# Fitting an antibody to a sulfur carrier protein

The target is a bacterial molybdopterin synthase sulfur carrier subunit: MLKVDLEVFGQLLPGIPRRQSLALESPMTVGEIASQLGLKPEEIGLISINGVQSELEDKVSTDCRLCFFPPVSGG

The starting binder is an antibody Fv: VH: EVQLVQSGAEVKKPGESLKISCKGSGYFSTDQWIGWVRQMPGKGLEWMGMIFLALSVTRYSPSFQGQVTISADKSITTAYLQWSSLKASDTAMYYCARDPFKDDVILFDPWGQGTLVTVSS VL: DIVMTQTPLSSPVTLGQPASISCRSSQSILNSNGNNDLSWLQQRPGQPPRLLIYKASNRASGVPDRFSGSGAGTDFTLKISRVEAEDVGVYYCMQQLQDTATFGGGTKVEIK

Folding the sequences together gives this model.
């Protein structure tokens, strides 16, 4: 089991807590995790794994801190 | 022990610019939020906004949006609060506080010692 | 924004007697994990704020057990079982259910 400390910032998913801990049975891509949460790729602006800017294709294979941020607001 | 060390007191005139700092010391991950809080003389605490150091993602209180700029230099684990043109009503104590992104807990701990900003003619 | 309302504004207390501070939110701050992410802060005269209580009832490290927090949803209480001289100061509740935070107006605890 992999422990992922998750932050979904900017109220991207109403009803999902800003912070939660996930347990993954096996490694997954960031995009697969987002899909399980109900986040669509177009709703995600920035991604961070352990403070490093990351992409949907990146694989989560160890315990980590994962953040999803909304796109930069243009107005 | 993690500490937040803020820049020293400032005495300024209206219309001047100012940038104050909040530096994390000890083991200080950039994978954390730093918040800024204003306390006007004799008044309570007001949340101004926060920044995620690693990516410089900011969120402002609606009351402070457009009034200040929050920024960071992650290479030195430092957050900044900046005014382009100070007003006398900006006279206040300014605190920073860390929100460690750990587990599912939202905390503001520790707090910096405060930076007193005095703006007067 | 979620408005946090504290009562009383001032709480003069005899040394060794209890103090009780109330905080009410304009909407529930219970998150979908089942946690009330309400914090209590202490600000002693001339000092920065200090975390006392997180998640409504958990004492922060180094906080004496005479401090206790309780409540859920919209109604929260901080109690000091026996007030000591060092407990003089202003106490704030705080929430950050979403990406903005708000503070209560503060309650001054003082020795009478």
């Amino acid at each position: 089991m992999l422990k992922v400390d998750l932050e979904v910032f900017g109220q991207l998913l109403p009803g999902i807590p800003r912070r939660q801990s996930l347990a993954l049975e096996s490694p997954m891509t960031v995009g697969e995790i987002a899909s399980q949460l109900g986040l669509k790729p177009e709703e995600i602006g920035l991604i961070s794994i352990n403070g490093v800017q990351s992409e949907l294709e990146d694989k989560v294979s160890t315990d980590c801190r994962l953040c999803f941020f909304p796109p930069v607001s243009g107005g | 022990e993690v500490q937040l060390v803020q820049s020293g007191a400032e005495v300024k005139k209206p219309g001047e610019s100012l940038k104050i700092s909040c530096k994390g010391s000890g083991y200080f991950s950039t994978d954390q939020w730093i918040g800024w809080v204003r306390q006007m003389p004799g008044k309570g605490l007001e949340w101004m906004g926060m920044i995620f150091l690693a990516l410089s993602v900011t969120r402002y209180s609606p009351s402070f949006q457009g009034q200040v700029t929050i920024s960071a230099d992650k290479s030195i684990t430092t957050a900044y609060l900046q005014w382009s043109s100070l007003k006398a009503s900006d006279t206040a104590m300014y605190y920073c506080a860390r929100d460690p992104f750990k587990d599912d807990v939202i905390l503001f701990d520790p707090w910096g010692q405060g930076t007193l900003v005095t703006v007067s003619s | 924004d979620i408005v946090m309302t504290q009562t009383p504004l001032s709480s003069p207390v005899t040394l060794g007697q209890p103090a009780s501070i109330s905080c009410r939110s304009s909407q529930s701050i219970l998150n979908s994990n089942g946690n009330n992410d309400l914090s209590w802060l202490q600000q002693r005269p001339g000092q920065p704020p200090r975390l006392l209580i997180y998640k409504a009832s958990n004492r922060a490290s180094g906080v004496p057990d005479r401090f206790s927090g309780s409540g859920a949803g919209t109604d929260f209480t901080l109690k000091i079982s026996r007030v000591e001289a060092e407990d003089v100061g202003v106490y704030y509740c705080m929430q950050q259910l979403q990406d903005t935070a708000t503070f209560g107006g503060g309650t001054k605890v003082e020795i009478k």

The site spans target strands carrying hydrophobic F9, L46, C67 and F69 and charged E7, R19 and R65, plus neighboring loops, including G15 to R18. All structures here are modeled, and every binding outcome is a prediction rather than a measurement.

Each mutant is built on, and compared with, the best design so far, called the baseline. Numbering is sequential along each chain.

## CDR-H1, CDR-L1 and their neighbors

Is heavy-chain W33->D likely to harm binding?

Prediction: Yes, severely. The tryptophan hydrogen-bonds to target E7 and lies against E7, F9 and F69. Aspartate probably gives up that packing while bringing a negative charge near E7, although the mutant cannot be reliably placed on the target.

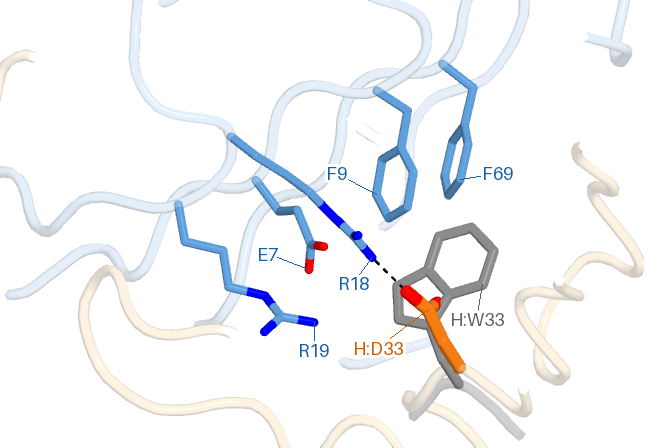
Heavy-chain W33->D, with the old side chain gray, the new one orange, and target residues including E7, F9 and F69 blue. In every panel, a dashed line is a polar contact in that particular model; some don't hold up in repeat predictions, and the text doesn't count them.

Would light-chain S32->G change how the antibody binds?

Prediction: Yes, it binds more strongly, and this becomes the baseline. Serine rests against target P17, which glycine only grazes. Heavy-chain salt bridges to target R18 and K3 also disappear, so the contacts do not explain the gain.

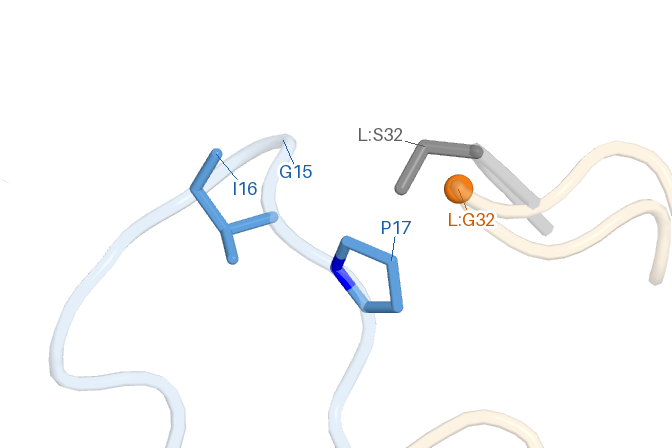
Light-chain S32->G beside target G15, I16 and P17.

Do heavy-chain D31->S and V57->T improve binding?

Prediction: No, it is far worse. In the baseline, D31 forms a salt bridge with target R65, and V57 touches target F69. Lost charge or added polarity could be responsible, but the mutant has no dependable pose to inspect.

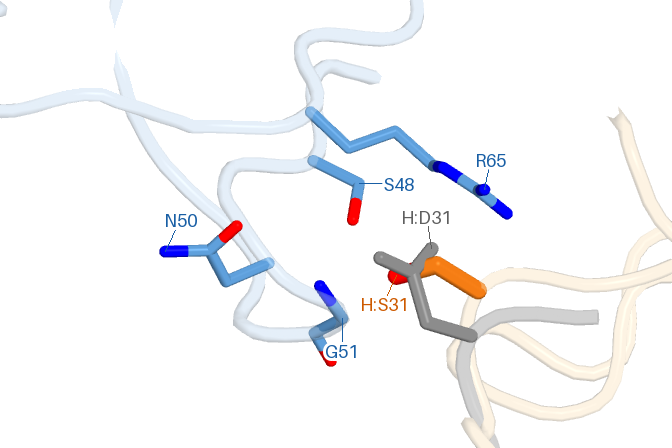
Heavy-chain D31->S near target N50, G51 and R65.

What happens to affinity with heavy-chain W33->N and R59->L?

Prediction: It falls. L59 preserves the arginine's contact with target F9, but N33 merely brushes target F9 and R18 and loses the hydrogen bond to E7. The missing indole ring is the likelier cause, though the substitutions arrive together.

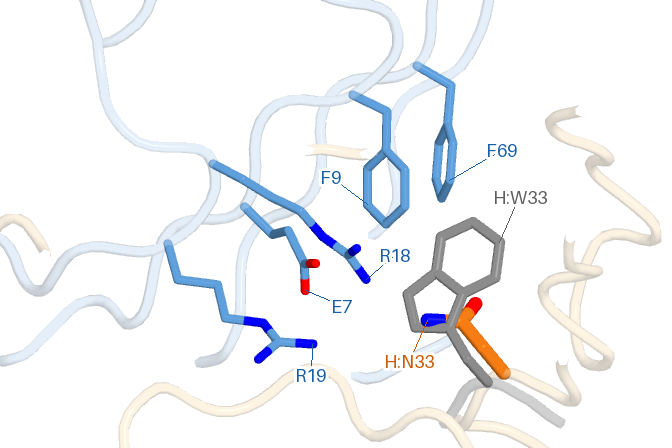
Heavy-chain W33->N with target E7, F9 and F69.

## CDR-H2, CDR-H3 and the light-chain loops

Are heavy-chain L55->F and V105->Y likely to hurt binding?

Prediction: Yes, they weaken it. F55 keeps the leucine's contacts with target S48, Q53 and F69 and adds L46. Y105, like valine, makes a backbone hydrogen bond to target R19. These contacts leave the decline unexplained, but the added bulk brings no net benefit.

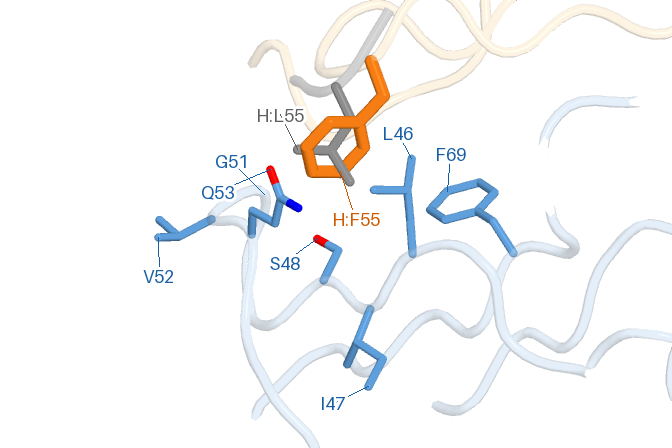
Heavy-chain L55->F among target L46, S48, Q53 and F69.

Would heavy-chain L107->I with light-chain G32->S bind any differently from the baseline?

Prediction: Yes, more strongly, and both carry forward. Where glycine grazes target P17, the restored serine hydrogen-bonds to the target's G15 backbone. The salt bridges to target R18 and K3 return too.

The design now differs from the start only by L107->I. Neither leucine nor isoleucine there steadily touches the target, so the benefit is presumably indirect, perhaps through the shape of CDR-H3.

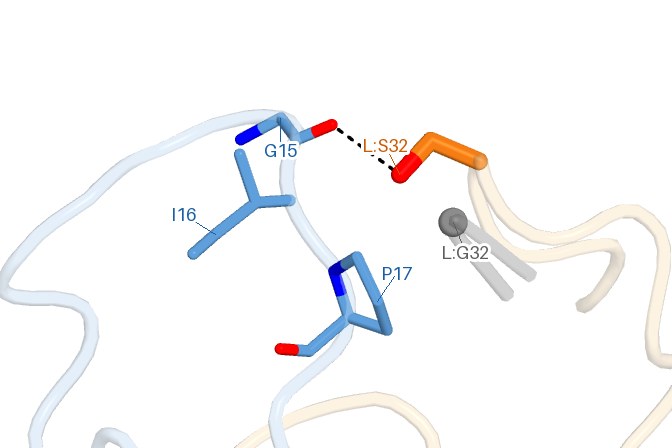
Light-chain G32->S beside target G15, I16 and P17.

Do light-chain L30->K and L97->V make a better binder?

Prediction: No, binding stays about the same, and the baseline stands. Position 30 makes no lasting target contact with either side chain, and position 97 only skims target R18 in both forms. That may explain their tolerance.

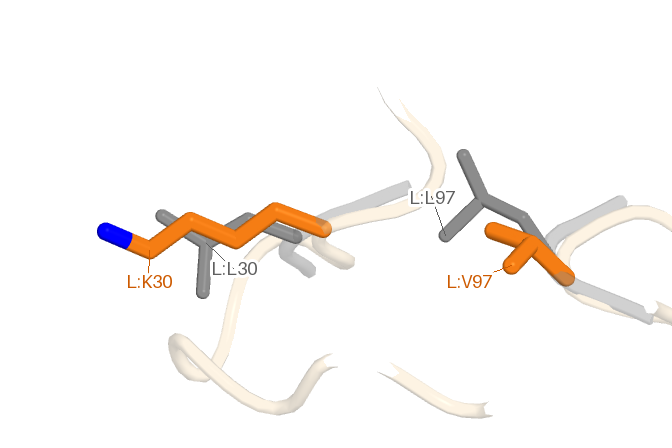
Light-chain L97->V and L30->K, with no target residue close enough to draw.

How does affinity respond to light-chain D37->E and A60->D?

Prediction: It rises, and both join the baseline. Neither position holds a steady target contact before or after. Loop support or extra negative charge facing an arginine-rich site might help, but the contacts establish neither a cause nor which substitution matters.

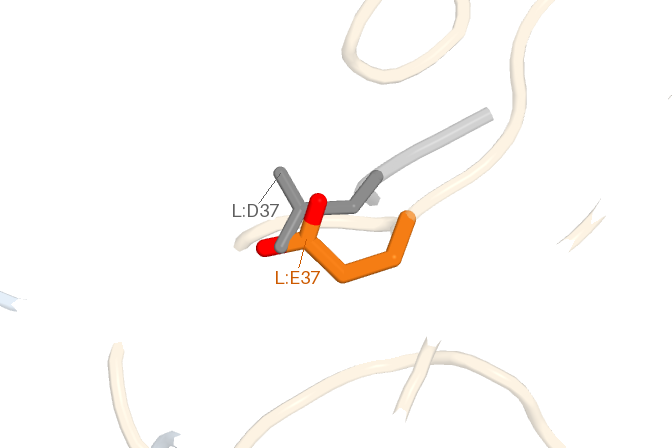
Light-chain D37->E, with no target residue near enough to show.

Is heavy-chain S29->A with light-chain D99->N likely to be harmful?

Prediction: Yes, binding is much weaker. Alanine loses the serine's faint contact with target R65. N99 stays against target F9 and gains packing and a hydrogen bond with R18. Elsewhere, however, hydrogen bonds to target R65 and G15 and packing against Q11 vanish, which may outweigh the gain.

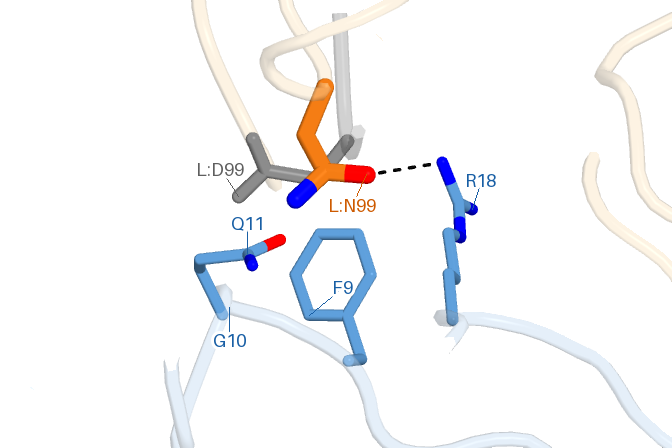
Light-chain D99->N near target F9, G10, Q11 and R18.

## Around target R65 and R19

Would heavy-chain D31->E alter binding?

Prediction: Yes, it becomes far weaker. Glutamate retains the salt bridge to target R65 and adds hydrogen bonds to the backbone of target N50 and G51. Yet heavy-chain residues 31 and P100 both lose their backbone hydrogen bonds to R65. One extra methylene apparently disturbs a close fit, even with the charge intact.

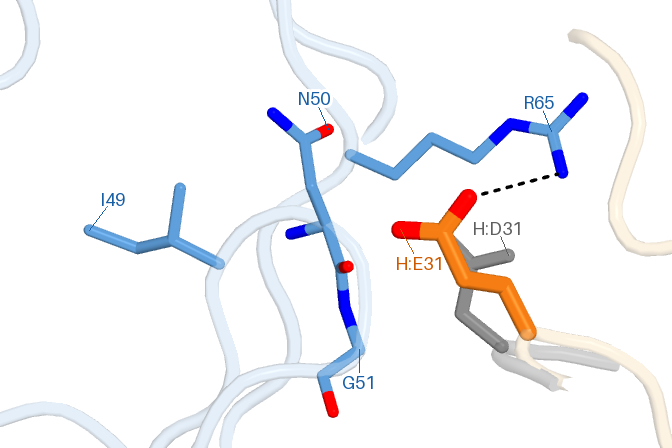
Heavy-chain D31->E beside target N50, G51 and R65.

Does heavy-chain F101->V strengthen binding?

Prediction: No, it weakens sharply. The phenylalanine nestles among target D5, L6, E7, R19, R65 and C67. Valine keeps the backbone hydrogen bond to R65 but no longer reaches D5, L6 or C67, suggesting that this pocket needs size as well as hydrophobicity.

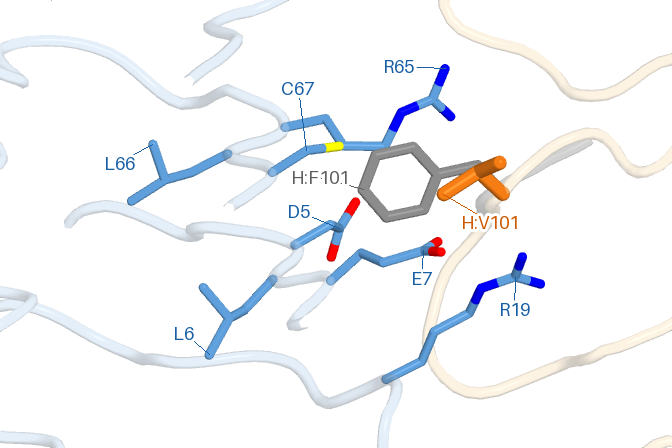
Heavy-chain F101->V among target D5, L6, E7, R19, R65 and C67.

What happens to affinity when heavy-chain D31->E is paired with heavy-chain R59->G?

Prediction: It falls. E31 still touches target R65, but without the aspartate's salt bridge or backbone hydrogen bond. G59 nearly loses target F9, which heavy-chain V57 now contacts. The drop is milder than with D31->E alone, so removing the arginine may allow some compensation.

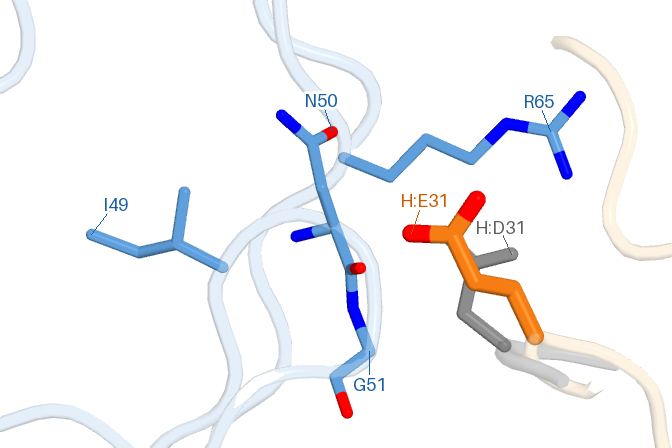
Heavy-chain D31->E with target I49, N50, G51 and R65.

Are heavy-chain F52->M and F101->G likely to damage binding?

Prediction: Yes, greatly. M52 keeps contact with target F69 but loses C67. G101 retains only its backbone hydrogen bond to target R65. New light-chain hydrogen bonds to target G10, I16 and R18 seemingly cannot replace the lost aromatic packing.

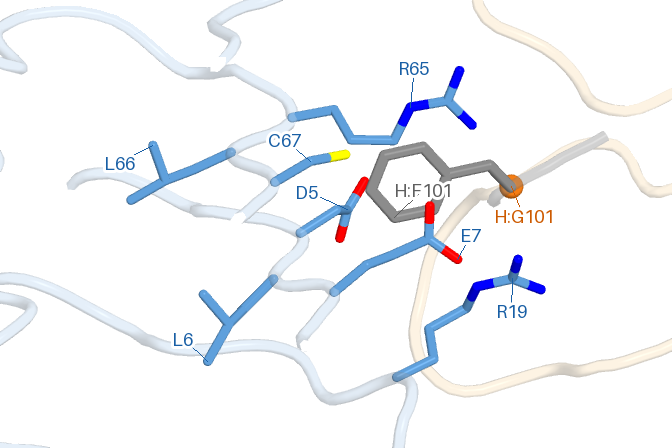
Heavy-chain F101->G with target E7, R19, R65 and C67.

Would heavy-chain D31->Y and W33->K make a difference to binding?

Prediction: Yes, it is much weaker. The pair removes both the acid that meets target R65 and the ring that covers target E7, F9 and F69. Those losses are plausible causes, though the mutant's pose is too uncertain to describe new contacts.

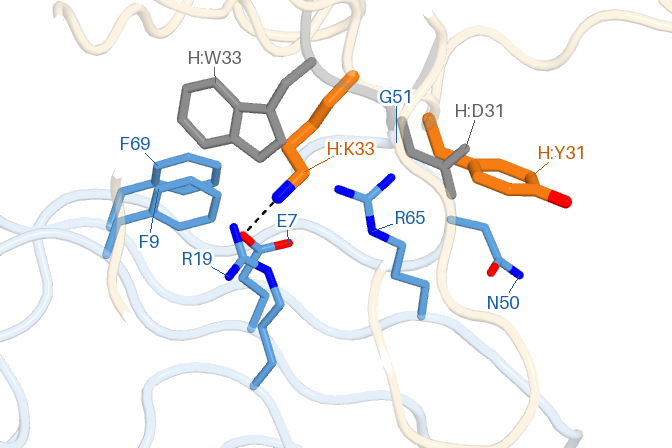
Heavy-chain D31->Y and W33->K near target E7, F9, R65 and F69.

Does heavy-chain I106->A with light-chain N33->D help binding?

Prediction: No, it is far worse. I106 lies against target R18 and R19, and N33 against target P17, while neither replacement keeps a steady contact. Heavy-chain links to target K3, D5 and R65 also go, suggesting a wider loosening of CDR-H3.

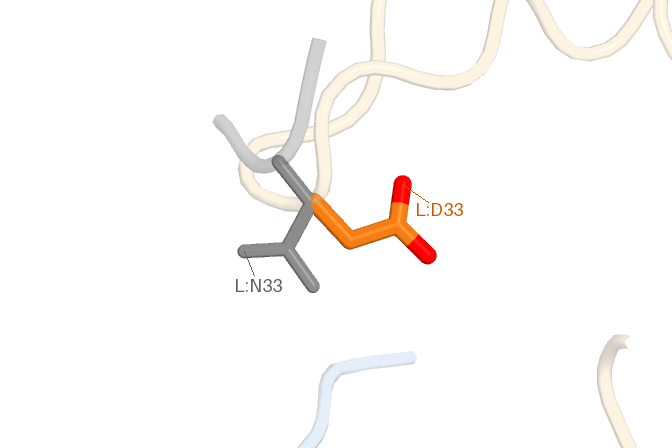
Light-chain N33->D, with the old binder laid onto the new pose and no target residue close enough to draw.

Where does affinity go with heavy-chain F101->T and V105->T?

Prediction: It drops steeply. Of the phenylalanine's target partners, T101 keeps only R65, which it touches and hydrogen-bonds to. T105 loses the valine's backbone hydrogen bond to target R19. An underfilled pocket fits the other mutants at 101, though either substitution could contribute.

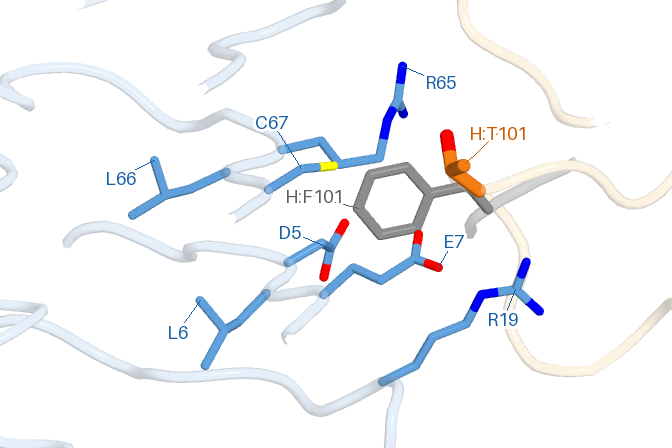
Heavy-chain F101->T among target D5, E7, R19, R65 and C67.

## What this target wants from a binder

The best design carries heavy-chain L107->I and light-chain D37->E and A60->D, with light-chain S32 restored. It is predicted to bind far better than the start, through a confidently modeled interface.

Its sequence is: VH: EVQLVQSGAEVKKPGESLKISCKGSGYFSTDQWIGWVRQMPGKGLEWMGMIFLALSVTRYSPSFQGQVTISADKSITTAYLQWSSLKASDTAMYYCARDPFKDDVIIFDPWGQGTLVTVSS VL: DIVMTQTPLSSPVTLGQPASISCRSSQSILNSNGNNELSWLQQRPGQPPRLLIYKASNRDSGVPDRFSGSGAGTDFTLKISRVEAEDVGVYYCMQQLQDTATFGGGTKVEIK

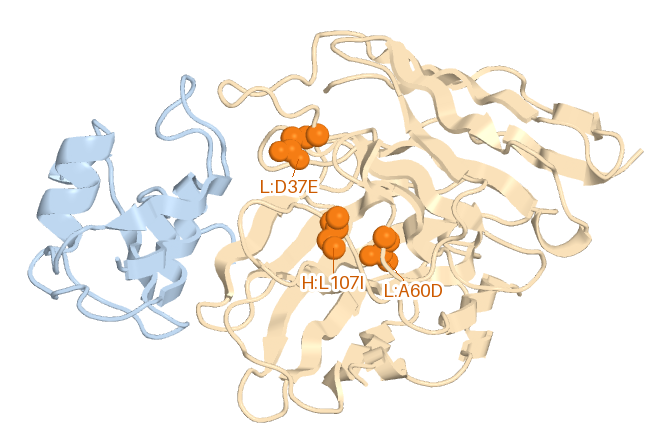
The final complex, with the target pale blue, the binder pale orange, and side chains that differ from the start as orange spheres.

The predictions favor an aromatic heavy-chain core. F101 fills the pocket between target E7, R19, R65 and C67, while W33 covers target F9 and F69 and hydrogen-bonds to E7. Beside target R65, they favor the short acidic side chain of heavy-chain D31.

Hydrophobic heavy-chain F52, L55 and I106 also look worth keeping, as do light-chain N33 and D99, though each is changed only as part of a pair.

The changes to avoid, on these predictions, are shrinking heavy-chain F101, making heavy-chain W33 polar or charged, and lengthening heavy-chain D31. New hydrogen bonds alone are a poor guide, since several weaker mutants gain them. The retained substitutions all leave the core intact and sit at positions with no steady target contact.